The target is a DUF1851 domain-containing protein from Gammaproteobacteria.

Target sequence: MKKLLITLICMVSISNSANAYEIFKPIDTKETISCWASSFPNYTEIIGYSSLGHIFMKSPSDNAYAVLHPFKKGAKSYGVFENTAQFEKQILQEESFQTFVLNLDHVEQIGKHLGPLKEEEIYIPHPYPFLGGDESIDSYSKGNVWVMLEIVGQFYDVCS

Starting minibinder sequence: MKELFKELIKEFRKFKKKVFKNIDKDDPEKYLKIKIKFFNIIAKFLQYMSKINELSPSMSKEEQKKALKEVLKEFEEELLELAQ

Predicted complex (target, then binder):
């Protein structure tokens, strides 16, 4: 029973997140992406990220959710939801979000080129888009999501 | 693996301080040119570190730190030219 459950969790995590995003138990925004915390003081929790490095943030005081777009130096608020499962169903699984934010077809092509992501990995374009990168399939590599957020935060001078 | 990324961030912050400590922020065109060059160099370094990270499960903690320092040393001359 315990061995089967552990194997199932690992297998579900791999197959569930192969395409677009990861959801997990909340972690602290200030501890994880300290450069960005003062820009979004109410969003003290991170509940996931996309395969392209969008950060899903939560304000626990009012259950508001937002998505941080590090390459655009900004976040979009999505309003209040009962819980993260409702946010996921109504926003992350919504067709326009999957097309224009998660960029599912693009991510699929990158994945065929680079293979699957490990824990805390994302696909990162090089050069970064704000440095003139074209985000072509051949421009990507795998990298750590939190390192990428630190580097981009330093570029935009949001690290206090 | 997490320890390697923490060391990466520490080393990056040190290099950023070195490169930008004497840059005149009142000359925004020069500041932006140096900033773009600095972050282009960092982006290439991170691509190389991504390949090392694929090997990190077979490396000890000390081997990981040594590899990071060796890669940073290769980019150090290029980074320090920006601080001229």
């Amino acid at each position: 029973m315990k061995k089967l459950l552990i194997t199932l969790i690992c297998m579900v995590s791999i197959s569930n997140s192969a395409n677009a995003y990861e959801i997990f138990k909340p972690i602290d925004t200030k501890e994880t992406i300290s450069c960005w915390a003062s820009s979004f003081p109410n969003y003290t929790e991170i509940i996931g990220y996309s395969s392209l490095g969008h950060i899903f943030m939560k304000s626990p005081s009012d259950n508001a959710y937002a998505v941080l777009h590090p390459f655009k130096k900004g976040a979009k608020s999505y309003g209040v939801f009962e819980n993260t499962a409702q946010f996921e169903k109504q926003i992350l699984q919504e067709e326009s979000f999957q097309t224009f934010v998660l960029n599912l077809d693009h991510v699929e092509q990158i994945g065929k080129h680079l293979g699957p992501l490990k824990e805390e990995e994302i696909y990162i374009p090089h050069p970064y888009p704000f440095l003139g990168g074209d985000e072509s399939i051949d421009s990507y590599s795998k990298g750590n999501v939190w390192v990428m957020l630190e580097i981009v935060g330093q570029f935009y001078d949001v690290c206090s | 693996m997490k320890e390697l990324f923490k060391e990466l961030i520490k080393e990056f912050r040190k290099f950023k301080k070195k490169v930008f400590k004497n840059i005149d922020k009142d000359d925004p065109e020069k500041y932006l040119k140096i900033k773009i060059k600095f972050f282009n160099i960092i982006a290439k370094f991170l691509q190389y570190m991504s390949k090392i990270n694929e090997l990190s499960p077979s490396m000890s903690k000390e081997e990981q730190k040594k590899a990071l320092k060796e890669v940073l040393k290769e980019f150090e001359e290029e980074l320090l030219e920006l601080a001229q």

All structures and binding effects described here come from computation, and none is an experimental finding.

In round 1, what do F5I and A43G do to the starting design?

Prediction: The pair comes out far ahead and is carried forward. In the binder's first helix, Ile5 rests against target Asn144 and Val147 as Phe5 did, while Gly43 in the second helix, like the alanine, only grazes target His126. The binder shifts, bringing its Met1 onto target Trp146 and breaking its Lys16 salt bridge to target Asp157. Smaller side chains may let it settle better, though neither edit can be credited alone.

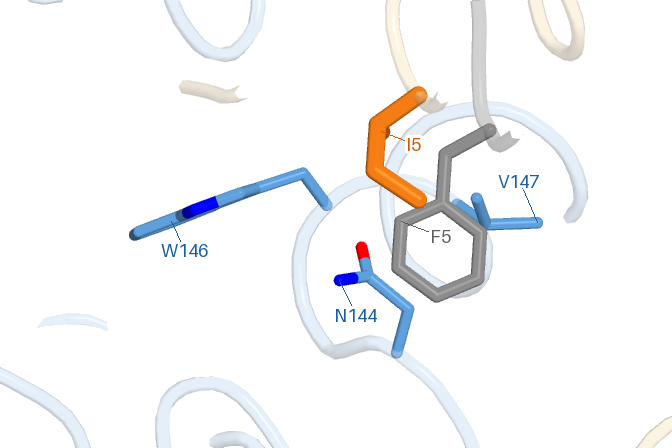
F5I beside target Asn144, Trp146 and Val147, with the old side chain gray, the new one orange and target residues blue. These views use one predicted model apiece and draw its polar contacts as dashes; the text counts only contacts that most of the models share.

How do F39L and G43S compare with the best design so far in round 2?

Prediction: Predicted binding is much weaker. Phe39, in the binder's second helix, lay against target Ile151, Gln154 and Phe155, whereas leucine finds no lasting partner. Ser43 merely brushes target Leu131. The binder moves, and its Phe12 leaves target Ile151 and Gln154, so losing the ring may unsettle neighbouring packing too.

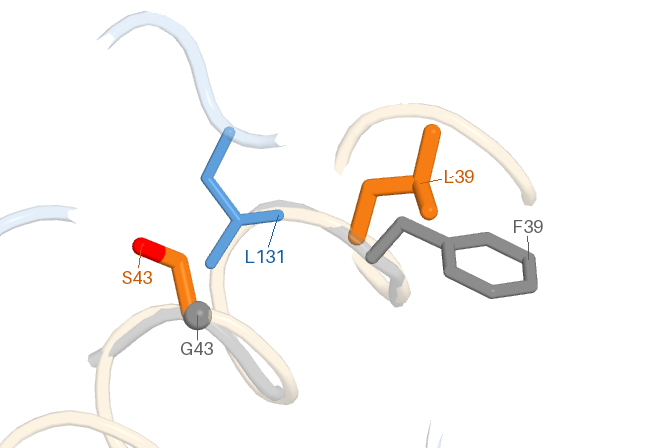
F39L and G43S near target Leu131, with the old binder laid onto the new pose.

Round 3 brings F12M, I42L, L46N and E54N. What follows?

Prediction: Predicted affinity increases, and all four edits stay. Binder Met12 fits against target Val147 and Ile151, giving up the phenylalanine's contacts with Glu150 and Gln154, and Leu42 keeps target Ile151. Asn46 trades that isoleucine for target Gly143 and Val147 and hydrogen bonds to the Asn144 backbone. Previously unengaged, position 54 now hydrogen bonds to target Lys118. The pose shifts and binder Lys16 regains its salt bridge. The added polar bonds plausibly contribute.

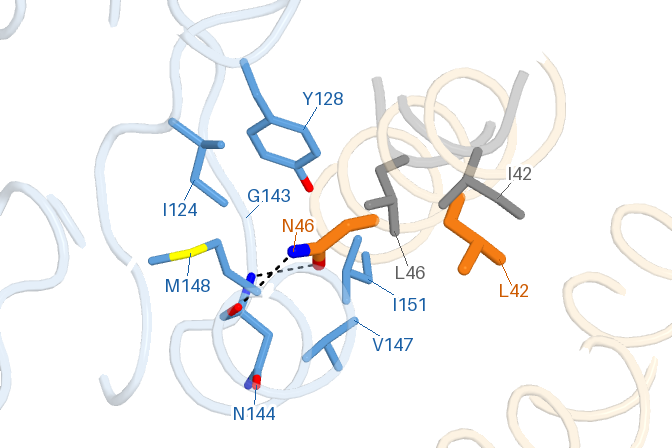
L46N and I42L among target Gly143, Asn144, Val147 and Ile151.

What about K16H, F39L, L42Y and N46S in round 4?

Prediction: This set falls far behind in the prediction. Binder His16, shorter than lysine and usually neutral, still bonds to target Gln154 but loses the Asp157 salt bridge. Ser46 gives up the bond to the target's Asn144 backbone, while Tyr42 stays on target Ile151. Leu39 now reaches target Tyr128, Phe130 and Leu131 as well as Ile151 and Phe155, so touching more residues is no guarantee of improvement.

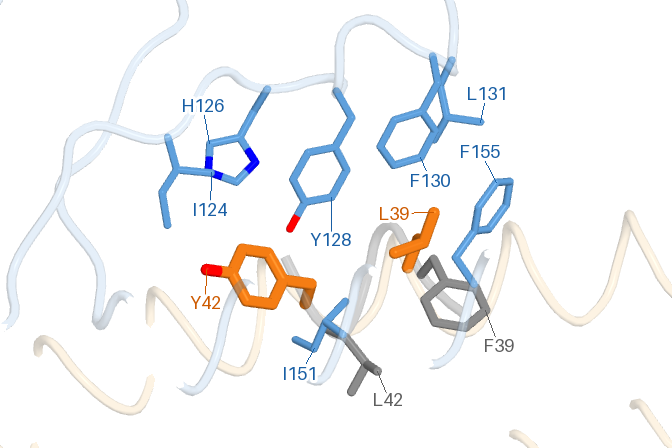
F39L and L42Y near target Tyr128, Phe130, Leu131, Ile151 and Phe155.

Where do N40M and N53I take the design in round 5?

Prediction: Together they are predicted to be advantageous, and both are kept. Binder Asn40 hardly reached Pro127 and Leu131 in a target loop; methionine, longer and nonpolar, nestles against both. That match of hydrophobic surfaces is the likelier explanation, since position 53 has no stable contact before or after the edit.

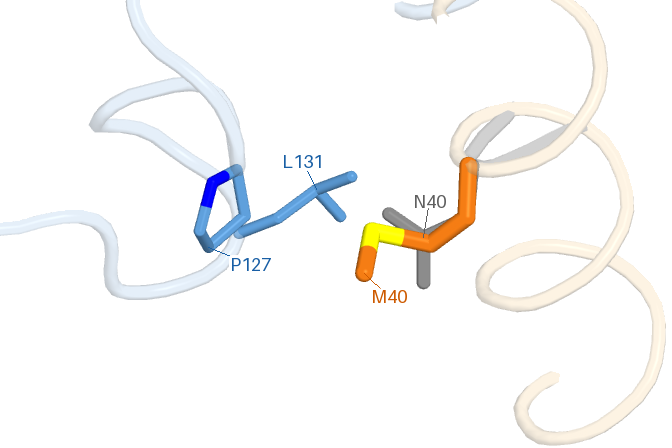
N40M beside target Pro127 and Leu131.

Round 6 tries F39W and N46D. How do they fare?

Prediction: They are predicted to be very damaging. The bulkier binder Trp39 retains target Phe155 but loses Ile151 and Gln154. Asp46 hydrogen bonds to target Tyr128 instead of the Asn144 backbone and lies against Ile124 and Ile151, probably poor company for a charge. Binder Lys35 also lets go of target Phe155.

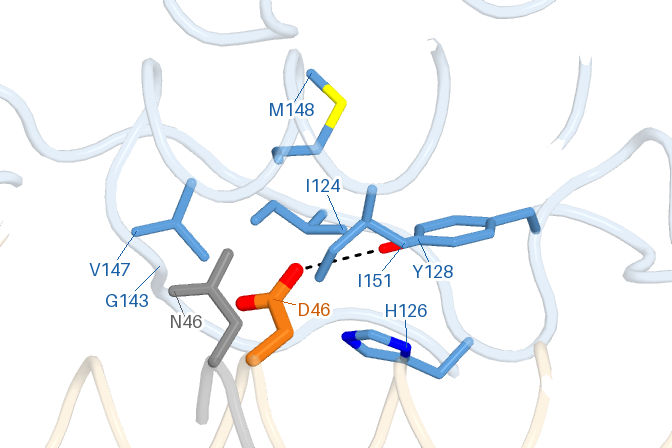
N46D among target Ile124, Tyr128, Val147 and Ile151.

What does P28T do on its own in round 7?

Prediction: The edit is predicted to be helpful and joins the best design so far. Neither proline nor threonine at this position in the second helix holds any target residue. Elsewhere, binder Met12 gains target Glu150 and binder Lys44 gains target His126. Freeing the backbone from proline's ring may adjust the helix, but the effect is indirect.

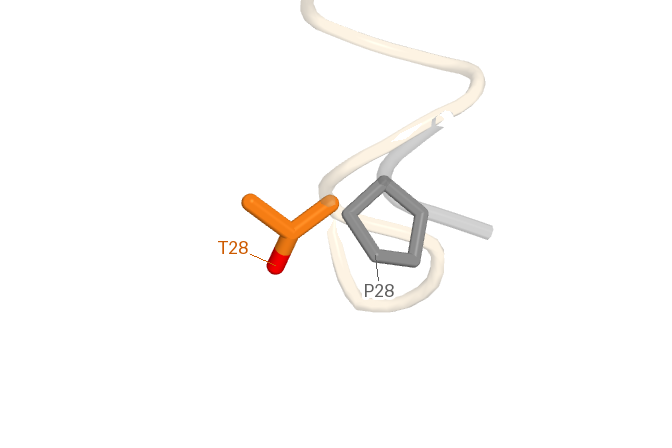
P28T, with no target residue close enough to be drawn.

In round 8, what comes of L8A, K16R, K44G and I53V?

Prediction: Predicted affinity decreases sharply. The shortened binder side chains all lose their target partners: position 8 leaves Val147, 44 leaves His126, and 53 leaves Asn144, which Ile53 had come to touch. Arg16 preserves the salt bridge to target Asp157 but not lysine's hydrogen bonds to Gln154. Any of these losses could matter.

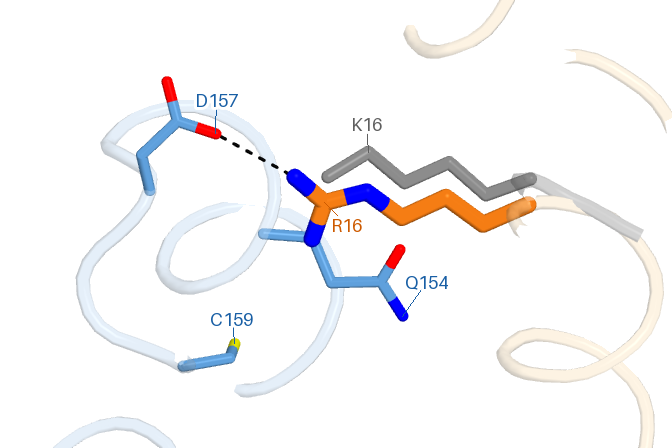
K16R near target Gln154, Asp157 and Cys159.

What is the effect of Q47A alone in round 9?

Prediction: Predicted binding is weaker. Binder Gln47 leaned on Ser141 in a target strand, while alanine scarcely reaches Ser141 or Lys142. One helical turn along, binder Ser50 loses its hydrogen bond to the target's Asn144 backbone, suggesting that glutamine helps hold this stretch in place.

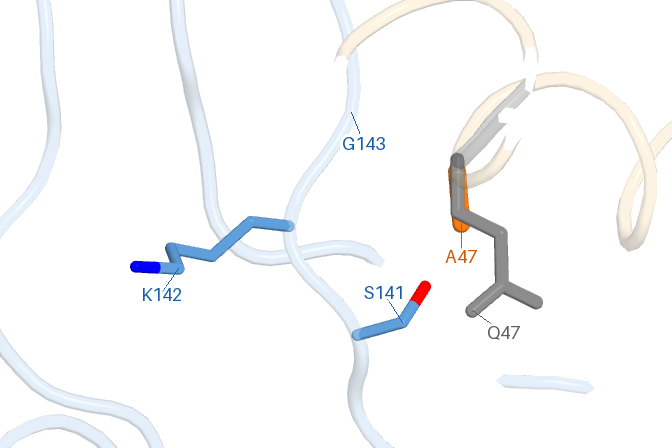
Q47A beside target Ser141, Lys142 and Gly143.

Round 10 pairs Q47A with K65E. Where does that land?

Prediction: It comes out behind the best design so far in the prediction. Position 65, in the binder's third helix, stays off the target with either charge. Ala47 again barely meets target Ser141, and the binder's Ser50 bond disappears again, consistent with alanine being the cause.

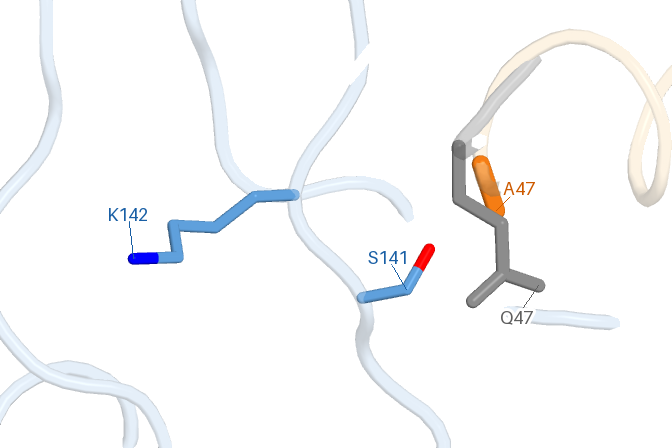
Q47A near target Ser141 and Lys142.

How do K30F and Q64L perform in round 11?

Prediction: The pair is predicted to be harmful. Both edits swap polar binder residues for hydrophobic ones at sites with no regular target contact. Binder Lys16 loses its bond to the target's Gln154 backbone and Lys44 leaves target His126, but the contacts do not explain why.

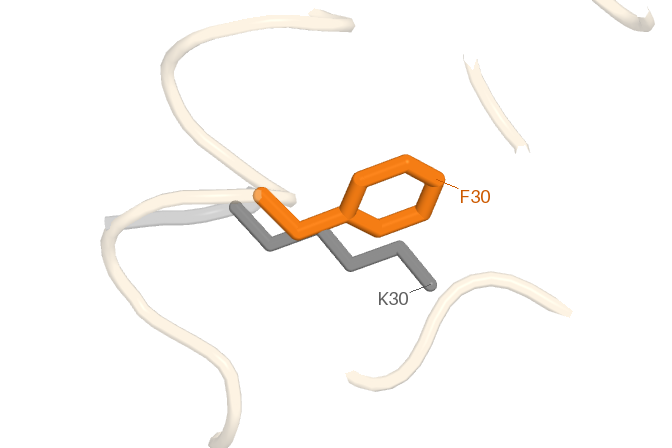
K30F, with no target residue near enough to be shown.

What happens with I5L, I9L, L42H and I53K in round 12?

Prediction: Predicted binding is far weaker, and no reliable pose emerges. The replaced binder residues had rested on target Trp146, Glu150, Ile151 and Asn144, respectively. Polar histidine may suit Ile151 poorly, but without a trustworthy structure the blame cannot be assigned.

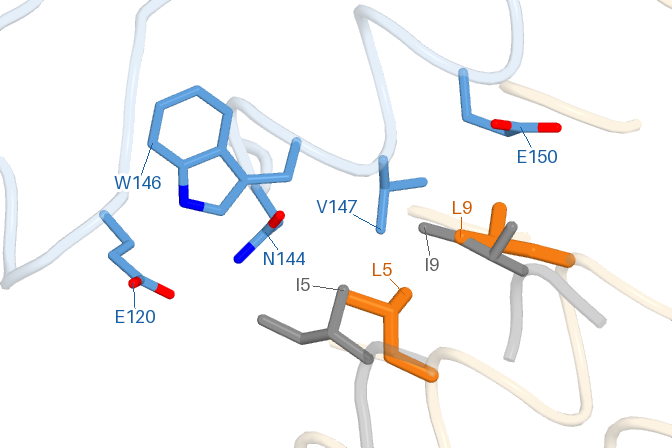
I5L and I9L near target Asn144, Trp146, Val147 and Glu150.

Round 13 introduces I36L and F39Y. What is the result?

Prediction: They are predicted to be tolerated, with no clear gain, and are not adopted. Binder position 36 moves from target Leu131 to Phe155. Tyr39 keeps phenylalanine's contacts and adds a hydrogen bond to target Gln154, while binder Lys16 loses one to the same residue. The exchange may simply cancel out.

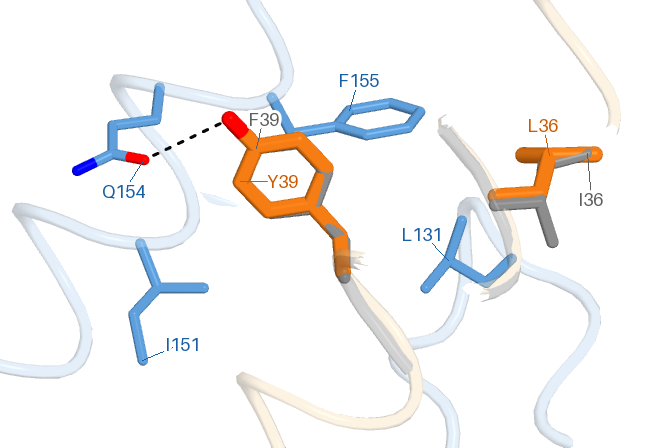
F39Y and I36L beside target Leu131, Ile151, Gln154 and Phe155.

In round 14, how do K6E, M12F, F39I and K44Y compare?

Prediction: The combination is predicted to be strongly harmful. Binder position 6 remains unengaged, Phe12 keeps only target Val147, and Tyr44 loses target His126. Ile39 retains the ring's partners and adds target Tyr128, yet a branched side chain may fill the space less well than a flat one.

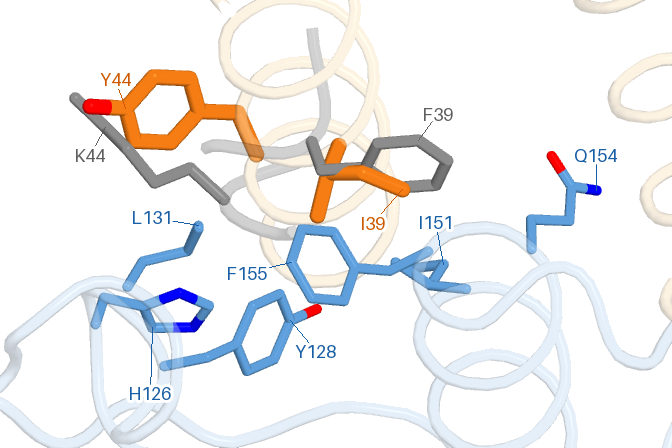
F39I and K44Y near target His126, Tyr128, Ile151, Gln154 and Phe155.

What do M1N and N54Y bring in round 15?

Prediction: Predicted affinity decreases greatly. At the binder's tip, asparagine loses methionine's hold on target Thr32 and Trp146. Asn54, by now bonded to target Glu121, gives way to a tyrosine that lies against target Lys118 and Glu121 and bonds to Asn144 and the Glu119 backbone. Binder Ser50 meanwhile loses Asn144, so tyrosine may be displacing a useful contact.

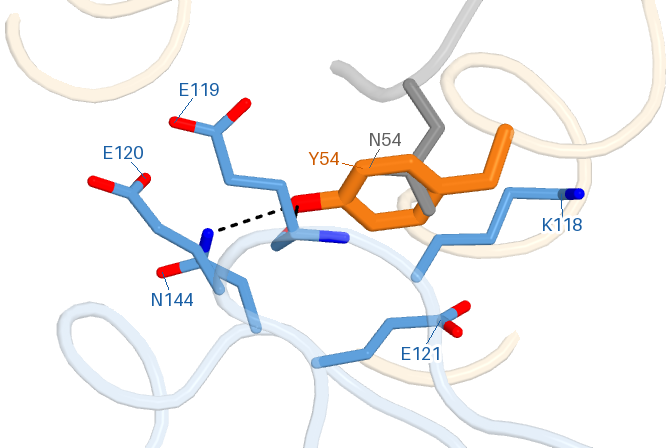
N54Y among target Lys118, Glu119, Glu121 and Asn144.

The best design overall is that of round 7, carrying F5I, F12M, P28T, N40M, I42L, A43G, L46N, N53I and E54N. It comes out far ahead of the start in the prediction, with a confidently modelled interface.

Final sequence: MKELIKELIKEMRKFKKKVFKNIDKDDTEKYLKIKIKFFMILGKFNQYMSKIINLSPSMSKEEQKKALKEVLKEFEEELLELAQ

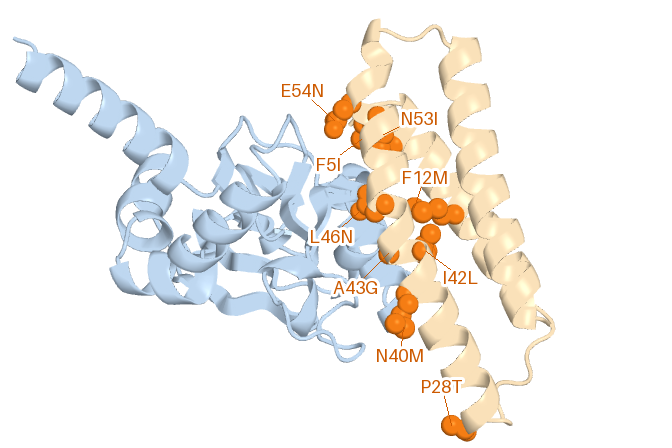
The whole final complex, with the target pale blue, the binder pale orange and side chains that differ from the start as orange spheres.

What, then, does this target want? The predictions favor nonpolar packing along its Trp146 to Phe155 helix, supplied by binder Met1, Ile5, Leu8, Ile9, Met12 and Leu42, with phenylalanine or perhaps tyrosine at 39. Binder Ile36 and Met40 cover the target's Leu131 loop. Around this core, they favor binder Lys16 and Lys35 pairing with target Asp157, binder Arg13 with target Glu150, and neutral polar residues, Asn46, Gln47, Ser50 and Asn54, along the target's strands.

They disfavor alanine at binder position 47 most directly. With less certainty, because the edits come in groups, they argue against leucine, isoleucine or tryptophan at 39, serine or aspartate at 46, replacing Lys16, shortening side chains that already reach the target, and adding hydrophobic residues that meet nothing on it.